Scientist: What surface does this nanobody cover on its target, a LysR family transcriptional regulator from Mogibacterium timidum?

Target: MNDLQIDYFMAVATNSSFTKTSEELFVSQPAISKQIALMEKELGVKLFIRNNKRTELTEAGRRYYDFLADTRQRWETSSTRSQSSRELRVRL

Starting binder: QVQLVESGGGLVRTGGSLRLSCAASGSISSILYMKWYRQAPGLQREWIATITFTGYTNYASSVEGRFTGSRENEETVYLYLNNLEPEDTAVYYCEVSLFRGYGSYWGQGTQVTVSS

Predicted starting complex, target first:
């Protein structure tokens, strides 16, 4: 899993739309879809529901989105008791 | 509500450099991505750079290799403009998009003028 896949996942999940994400990031929709599919294959789980009528997170997708969002916010807003200098888990 | 303020514009000669900044007046620890745009007089607003959630950067071909975007901290983003040309004269804007449905915000713009 690489940073490009994480960026695309976070954007699609936030926008609830592959089309809007394509427009906002100036990247083709097929390129985004390909990276999401590769991410799902590597993880062995679906992150989005396969219904073409709308873009929704699966339960696993929601958990991963919340994890990434919470890790980013917690790390950036850490204060005196923080372990902010230890960014060990995000890289692994 | 978040307010963005761009700064660092000014008058510079061809071949010069500037550093633009985009600073938020509130907590923006929720940044999904940040973008830079520019608009020259009489032209449409042009996308020029994106800084993503993980800090990856992507550039329009017109500025690639000359401009560098970076995220300083949770409240400030920079755009380094190098080897400036008269065609780079424009008002430069930043836009930030937040995750978890907190929306998108624009700054008022900062003028960059490149003279020969």

Colleague: A mostly helical one. Numbering sequentially along each chain, it includes hydrophobic Met10, Ala11, Leu25 and Ala69, acidic Asp7, Glu24, Asp66 and Asp70, and Phe26 in a loop. The structures and binding effects are all predictions and may be mistaken.

Scientist: The binder's Tyr33 hydrogen-bonds to the target's Glu24 and packs against it and Leu25. Binder Asn58 grazes Leu25, and Glu95 lies near Glu24. What happens to affinity with Y33R+N58H+E95D?

Colleague: Predicted affinity falls sharply, with no reliable pose. Arginine might suit the acidic Glu24, but losing the ring against Leu25 may cost more.

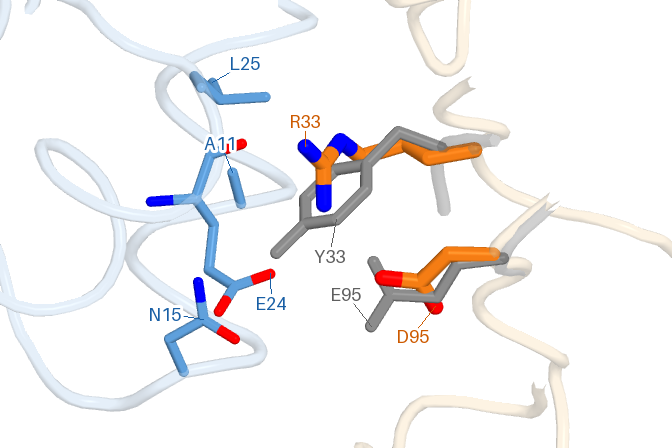
Y33R and E95D near target Glu24 and Leu25, laid onto the earlier pose, with old side chains gray, new ones orange and target residues blue. Each close-up shows one of several predicted models, with close polar atoms joined by dashes; a bond that most other predictions lack is treated as absent in the text.

Scientist: Say we engineer in F53M+F99L. Binder Phe53 contacts target Ile6, Asp7, Met10 and Arg72, while Phe99 touches Met10, Thr14, Ala69 and Gln73. Gain, loss, or no real change?

Colleague: A predicted gain, making this the running best. Met53 keeps Met10 and Arg72, and Leu99 lies against Met10, Tyr65 and Ala69. Binder Arg100 lets go of Ala69 and Gln73, so the contacts don't readily explain the improvement.

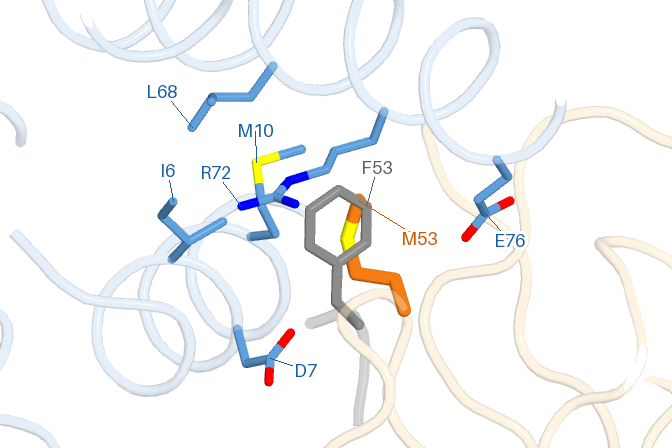
F53M near target Ile6, Asp7, Met10 and Arg72.

Scientist: Binder Leu32 rests on target Met10, Ala11 and Thr14, Gly101 brushes Thr14, and Lys35 forms a salt bridge and a hydrogen bond to the backbone of Glu24. Does binding rise after L32F+K35P+G101L?

Colleague: No, predicted binding drops steeply and the pose is uncertain. Proline cannot make the salt bridge and may distort its strand.

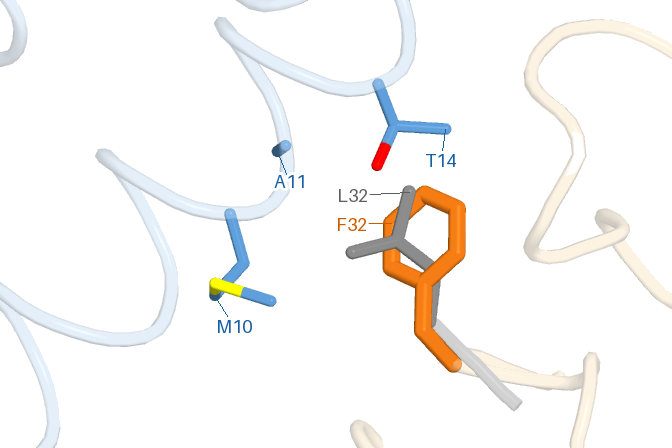
L32F by target Met10, Ala11 and Thr14, laid onto the earlier pose.

Scientist: How does affinity respond to K35E+Y56I? Binder Lys35 pairs with target Glu24, and Tyr56 leans on Leu4.

Colleague: Predicted affinity falls a long way, without a dependable pose. Glutamate would face Glu24 alongside the binder's Glu95, probably turning attraction into repulsion.

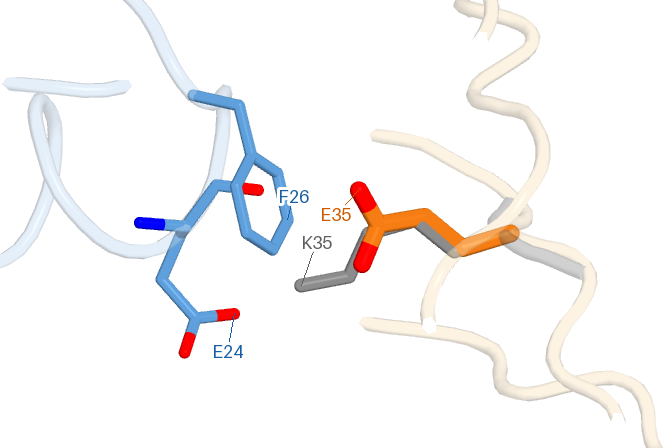
K35E near target Glu24 and Phe26, laid onto the earlier pose.

Scientist: Say we make L32I+L98T, where binder Leu32 covers target Met10, Ala11 and Thr14, and Leu98 skims Thr14. Gain or loss?

Colleague: A large predicted loss, with no clear docking. Isoleucine branches closer to the backbone and may fit poorly, though L98T could also be responsible.

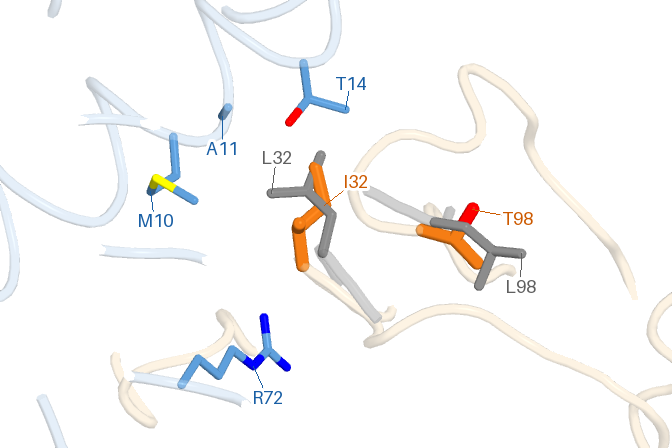
L32I and L98T near target Met10, Ala11 and Thr14.

Scientist: Does binding rise with L32F+K35N+G101S? Again, binder Leu32 sits on the target's Met10 patch, Lys35 holds Glu24, and Gly101 grazes Thr14.

Colleague: No, the prediction is far weaker and the placement unreliable. Asparagine is short and uncharged, and phenylalanine may crowd the patch.

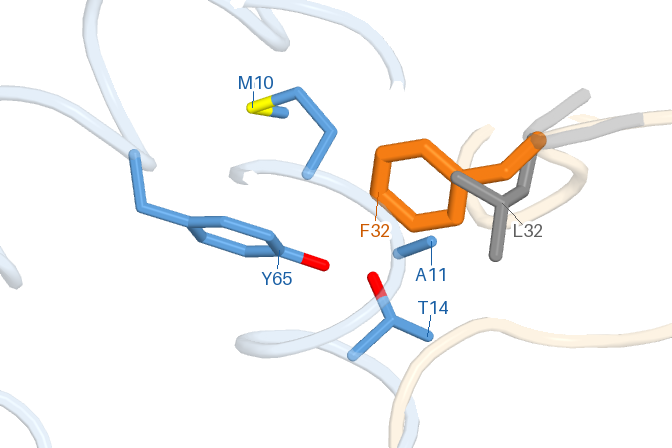
L32F near target Met10, Ala11 and Thr14, laid onto the earlier pose.

Scientist: Binder Thr54 touches target Asp3 and Ile6 and hydrogen-bonds to Asp7 through side chain and backbone. Lys35 bridges to Glu24. What does K35R+T54I do to affinity?

Colleague: Predicted affinity plunges, and no convincing pose emerges. Arginine keeps the charge in a bulkier form, while isoleucine lacks a hydroxyl for Asp7. Either could matter.

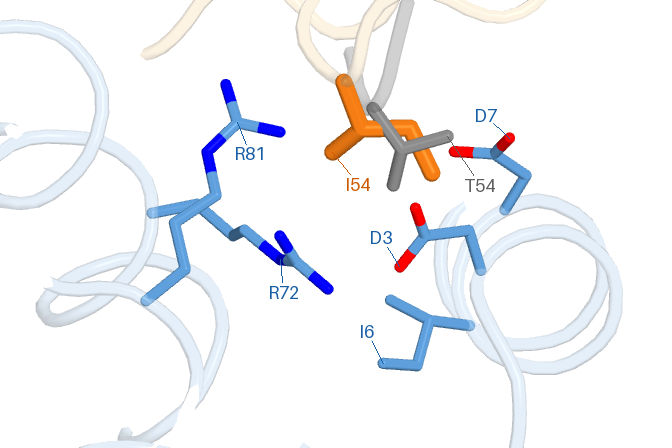
T54I near target Asp3, Ile6 and Asp7, laid onto the earlier pose.

Scientist: Suppose we introduce Y33L+R100D. Binder Tyr33 contacts target Glu24 and Leu25, and Arg100 contacts Tyr65 and forms a salt bridge with Asp66. Gain or loss?

Colleague: A heavy predicted loss, with the pose in doubt. Leucine cannot hydrogen-bond to Glu24, and aspartate would probably repel Asp66.

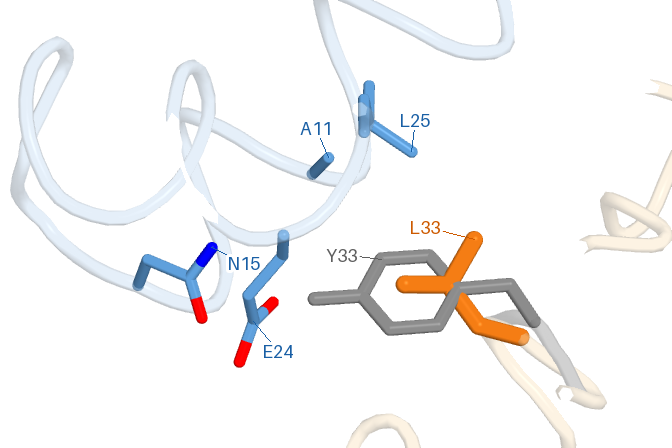
Y33L near target Glu24 and Leu25.

Scientist: Binder Tyr56 lies on target Leu4, and Ser97 just reaches Glu24. Does Y56K+S97P raise binding?

Colleague: No, predicted binding falls greatly, with no settled pose. Lysine may cover Leu4 poorly, and proline may bend the base of CDR3.

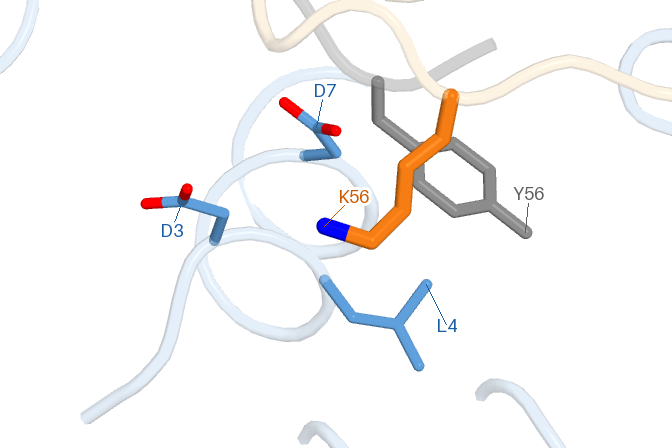
Y56K near target Asp3, Leu4 and Asp7.

Scientist: What about affinity with T54S+L98Y+L99I? Binder Thr54 contacts target Asp3, Ile6 and Asp7, Leu98 skims Thr14, and Leu99 meets Met10, Tyr65 and Ala69.

Colleague: Predicted affinity rises, and this becomes the running best. Ser54 keeps Asp3 and the hydrogen bonds to Asp7, so the hydroxyl seems more useful than threonine's methyl. Tyr98 still only brushes Thr14, and Ile99 keeps Met10 and Ala69. No new contact accounts for the gain.

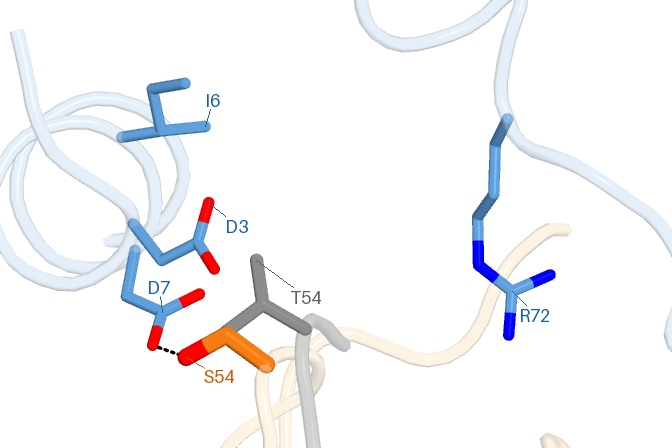
T54S near target Asp3, Ile6 and Asp7.

Scientist: Say we add T50I+S54N+N58S. Binder Thr50 grazes target Glu24, Leu25 and Phe26, Ser54 bonds to Asp7, and Asn58 now hydrogen-bonds to the backbone of Leu25 and Phe26. Gain or loss?

Colleague: A large predicted loss, without a trustworthy pose. Asn54 may be too long for the Asp7 geometry, and Ser58 too short to reach that backbone.

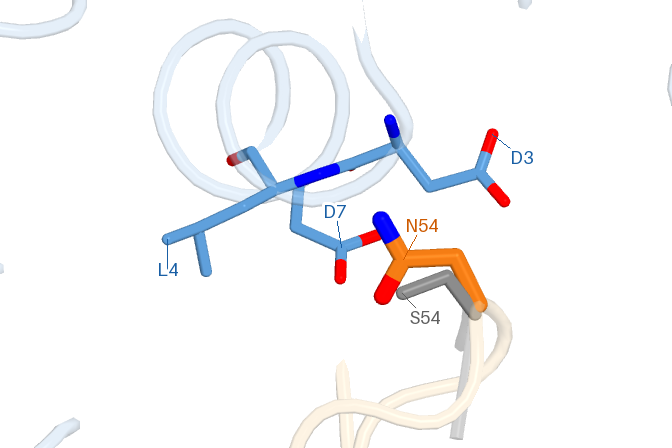
S54N near target Asp3, Leu4 and Asp7, laid onto the earlier pose.

Scientist: Does binding rise after L32V+Y56W? Binder Leu32 covers target Met10, Ala11 and Thr14, and Tyr56 touches Asp3 and Leu4.

Colleague: No, it is predicted to fall steeply, with uncertain docking. Valine may underfill the patch, or tryptophan may be too bulky.

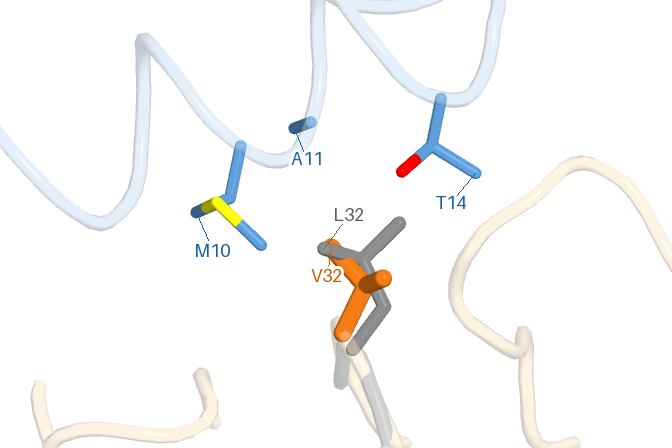
L32V by target Met10, Ala11 and Thr14.

Scientist: Binder Thr52 touches and hydrogen-bonds to target Asp7, and Met53 rests on Arg72. What happens to affinity with T52L+M53F?

Colleague: Predicted affinity rises, and both edits enter the running best. Leu52 gives up the hydrogen bond but packs against Asp7, Tyr8 and Leu25, while the restored Phe53 stays on Arg72. The added hydrophobic contact plausibly helps, though neither edit appears alone.

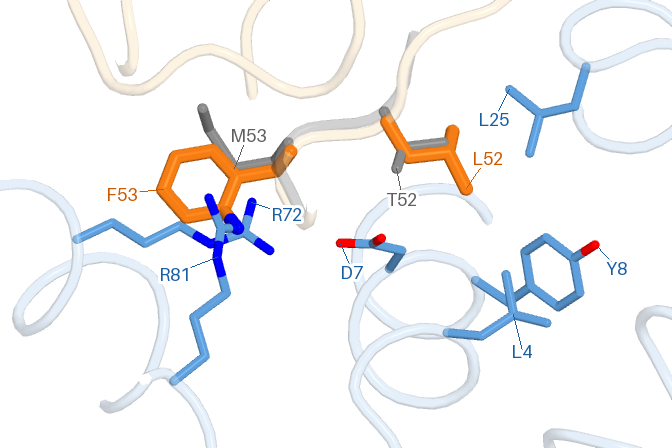
T52L and M53F near target Asp7, Tyr8, Leu25 and Arg72.

Scientist: Say we make L32S+I99E. Binder Leu32 and Ile99 share target Met10, with Leu32 also on Ala11 and Thr14, and Ile99 on Ala69. Gain or loss?

Colleague: A large predicted loss. Ser32 only grazes Ala11, and Glu99 forms a salt bridge with target Arg72, while binder Arg100 loses its bridge to Asp66. Small gains elsewhere apparently cannot repay uncovering Met10.

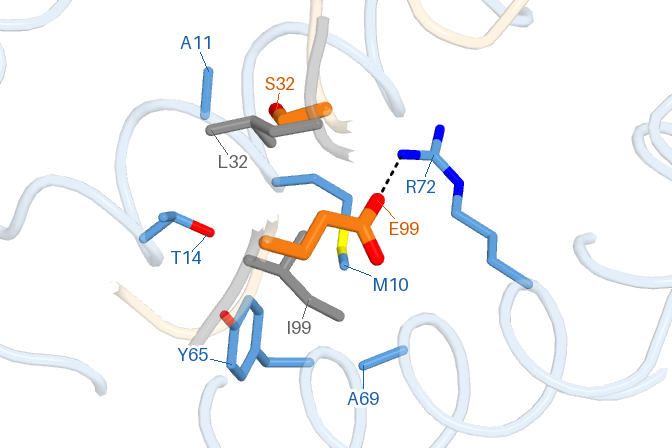
L32S and I99E near target Met10, Ala11, Ala69 and Arg72.

Scientist: Binder Thr50 skims target Glu24 through Phe26, Phe53 lies on Arg72, and Tyr56 on Leu4. Does T50I+F53S+Y56L raise binding?

Colleague: No, predicted binding falls. Ile50 packs against Leu25, Leu56 keeps Leu4, and Ser53 makes a backbone hydrogen bond to target Arg81. But the packing on Arg72 goes, as does binder Asn58's bond to Leu25, which may outweigh the gains.

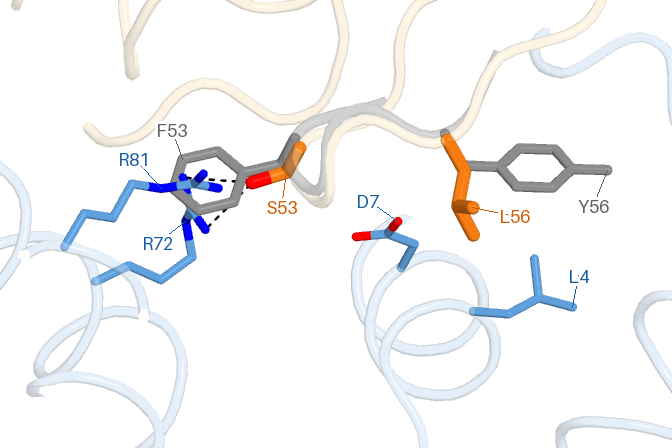
F53S and Y56L near target Leu4, Arg72 and Arg81.

Scientist: What does Y33E+F53Y do to affinity? Binder Tyr33 now hydrogen-bonds to target Asn15 and Glu24 and touches Leu25, while Phe53 covers Arg72.

Colleague: Predicted affinity drops sharply, leaving no credible pose. Glutamate removes the ring and probably repels Glu24, though the hydroxyl added at 53 could contribute.

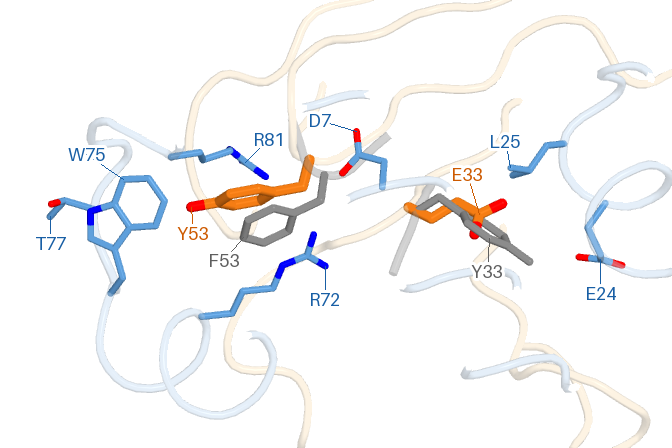
Y33E and F53Y near target Glu24, Leu25 and Arg72, laid onto the earlier pose.

Scientist: Suppose we make Y33F+Y56I+R100G. Binder Tyr33 bonds to target Asn15 and Glu24, Tyr56 covers Leu4, and Arg100 contacts Tyr65 and Ala69 and bridges to Asp66 and Asp70. Gain or loss?

Colleague: A large predicted loss, with the placement unclear. Phenylalanine lacks the bonding hydroxyl, and glycine forfeits the salt bridges, both plausible causes.

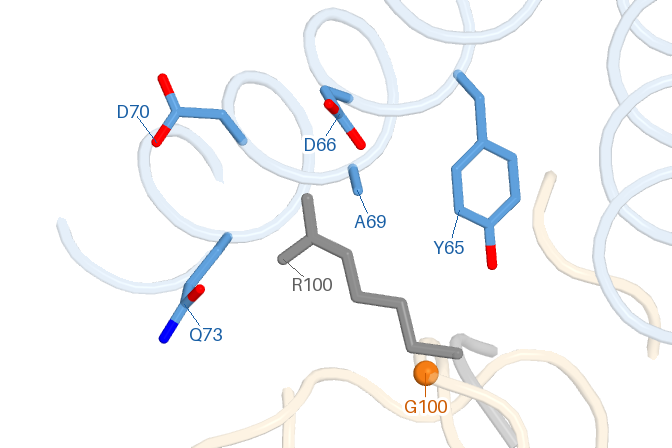
R100G near target Tyr65, Asp66, Ala69 and Asp70.

Scientist: Does binding rise with Y33L+N58S+I99F? Binder Tyr33 contacts target Asn15, Glu24 and Leu25, Asn58 bonds to the Leu25 and Phe26 backbone, and Ile99 touches Met10 and Ala69.

Colleague: No, predicted binding falls far, with no firm pose. The starting binder accommodates Phe99, so lost hydrogen bonds at 33 and 58 seem likelier causes.

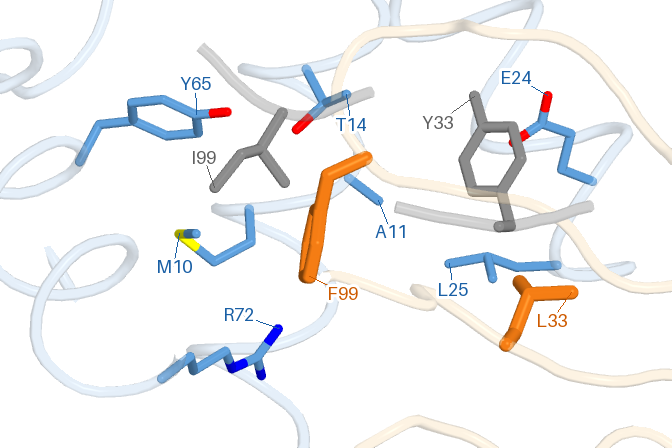
Y33L and I99F near target Met10, Glu24, Leu25 and Tyr65.

Scientist: Which design comes out best overall?

Colleague: The one carrying T52L+T54S+L98Y+F99I relative to the start. It is predicted to bind far better, with a confidently modelled interface.

Final binder: QVQLVESGGGLVRTGGSLRLSCAASGSISSILYMKWYRQAPGLQREWIATILFSGYTNYASSVEGRFTGSRENEETVYLYLNNLEPEDTAVYYCEVSYIRGYGSYWGQGTQVTVSS

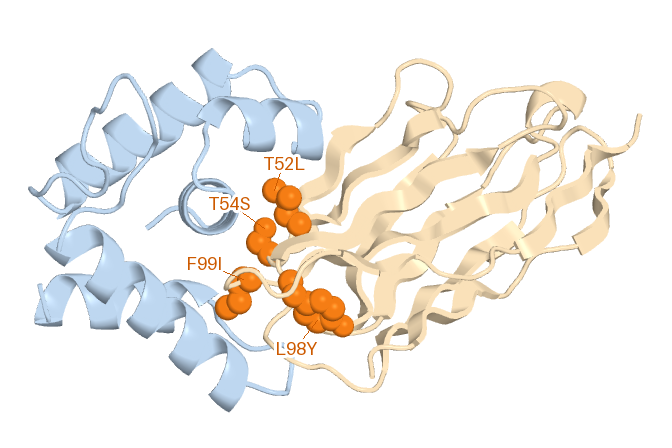
The final complex, with the target pale blue, the binder pale orange and side chains that differ from the start as orange spheres.

Scientist: So what does this target want from a binder?

Colleague: The predictions favor hydrophobic cover ringed by well-placed polar partners. That means binder Leu32 and an aliphatic residue at 99 over target Met10, Leu52 against Tyr8 and Leu25, Trp47 on Phe26, Tyr56 on Leu4, and a large nonpolar residue at 53 on Arg72.

For the target's acids, they favor binder Tyr33 and Lys35 at Glu24, a small hydroxyl side chain at 54 for Asp7, and Arg100 at Asp66 and Asp70. Binder Asn58 holds the target's loop backbone.

Edits always come in groups, so single-position lessons are inferences. Still, the predictions argue against acids at 33, 35 or 100, polar residues over Met10, and even conservative replacements of Leu32, Tyr33 or Lys35.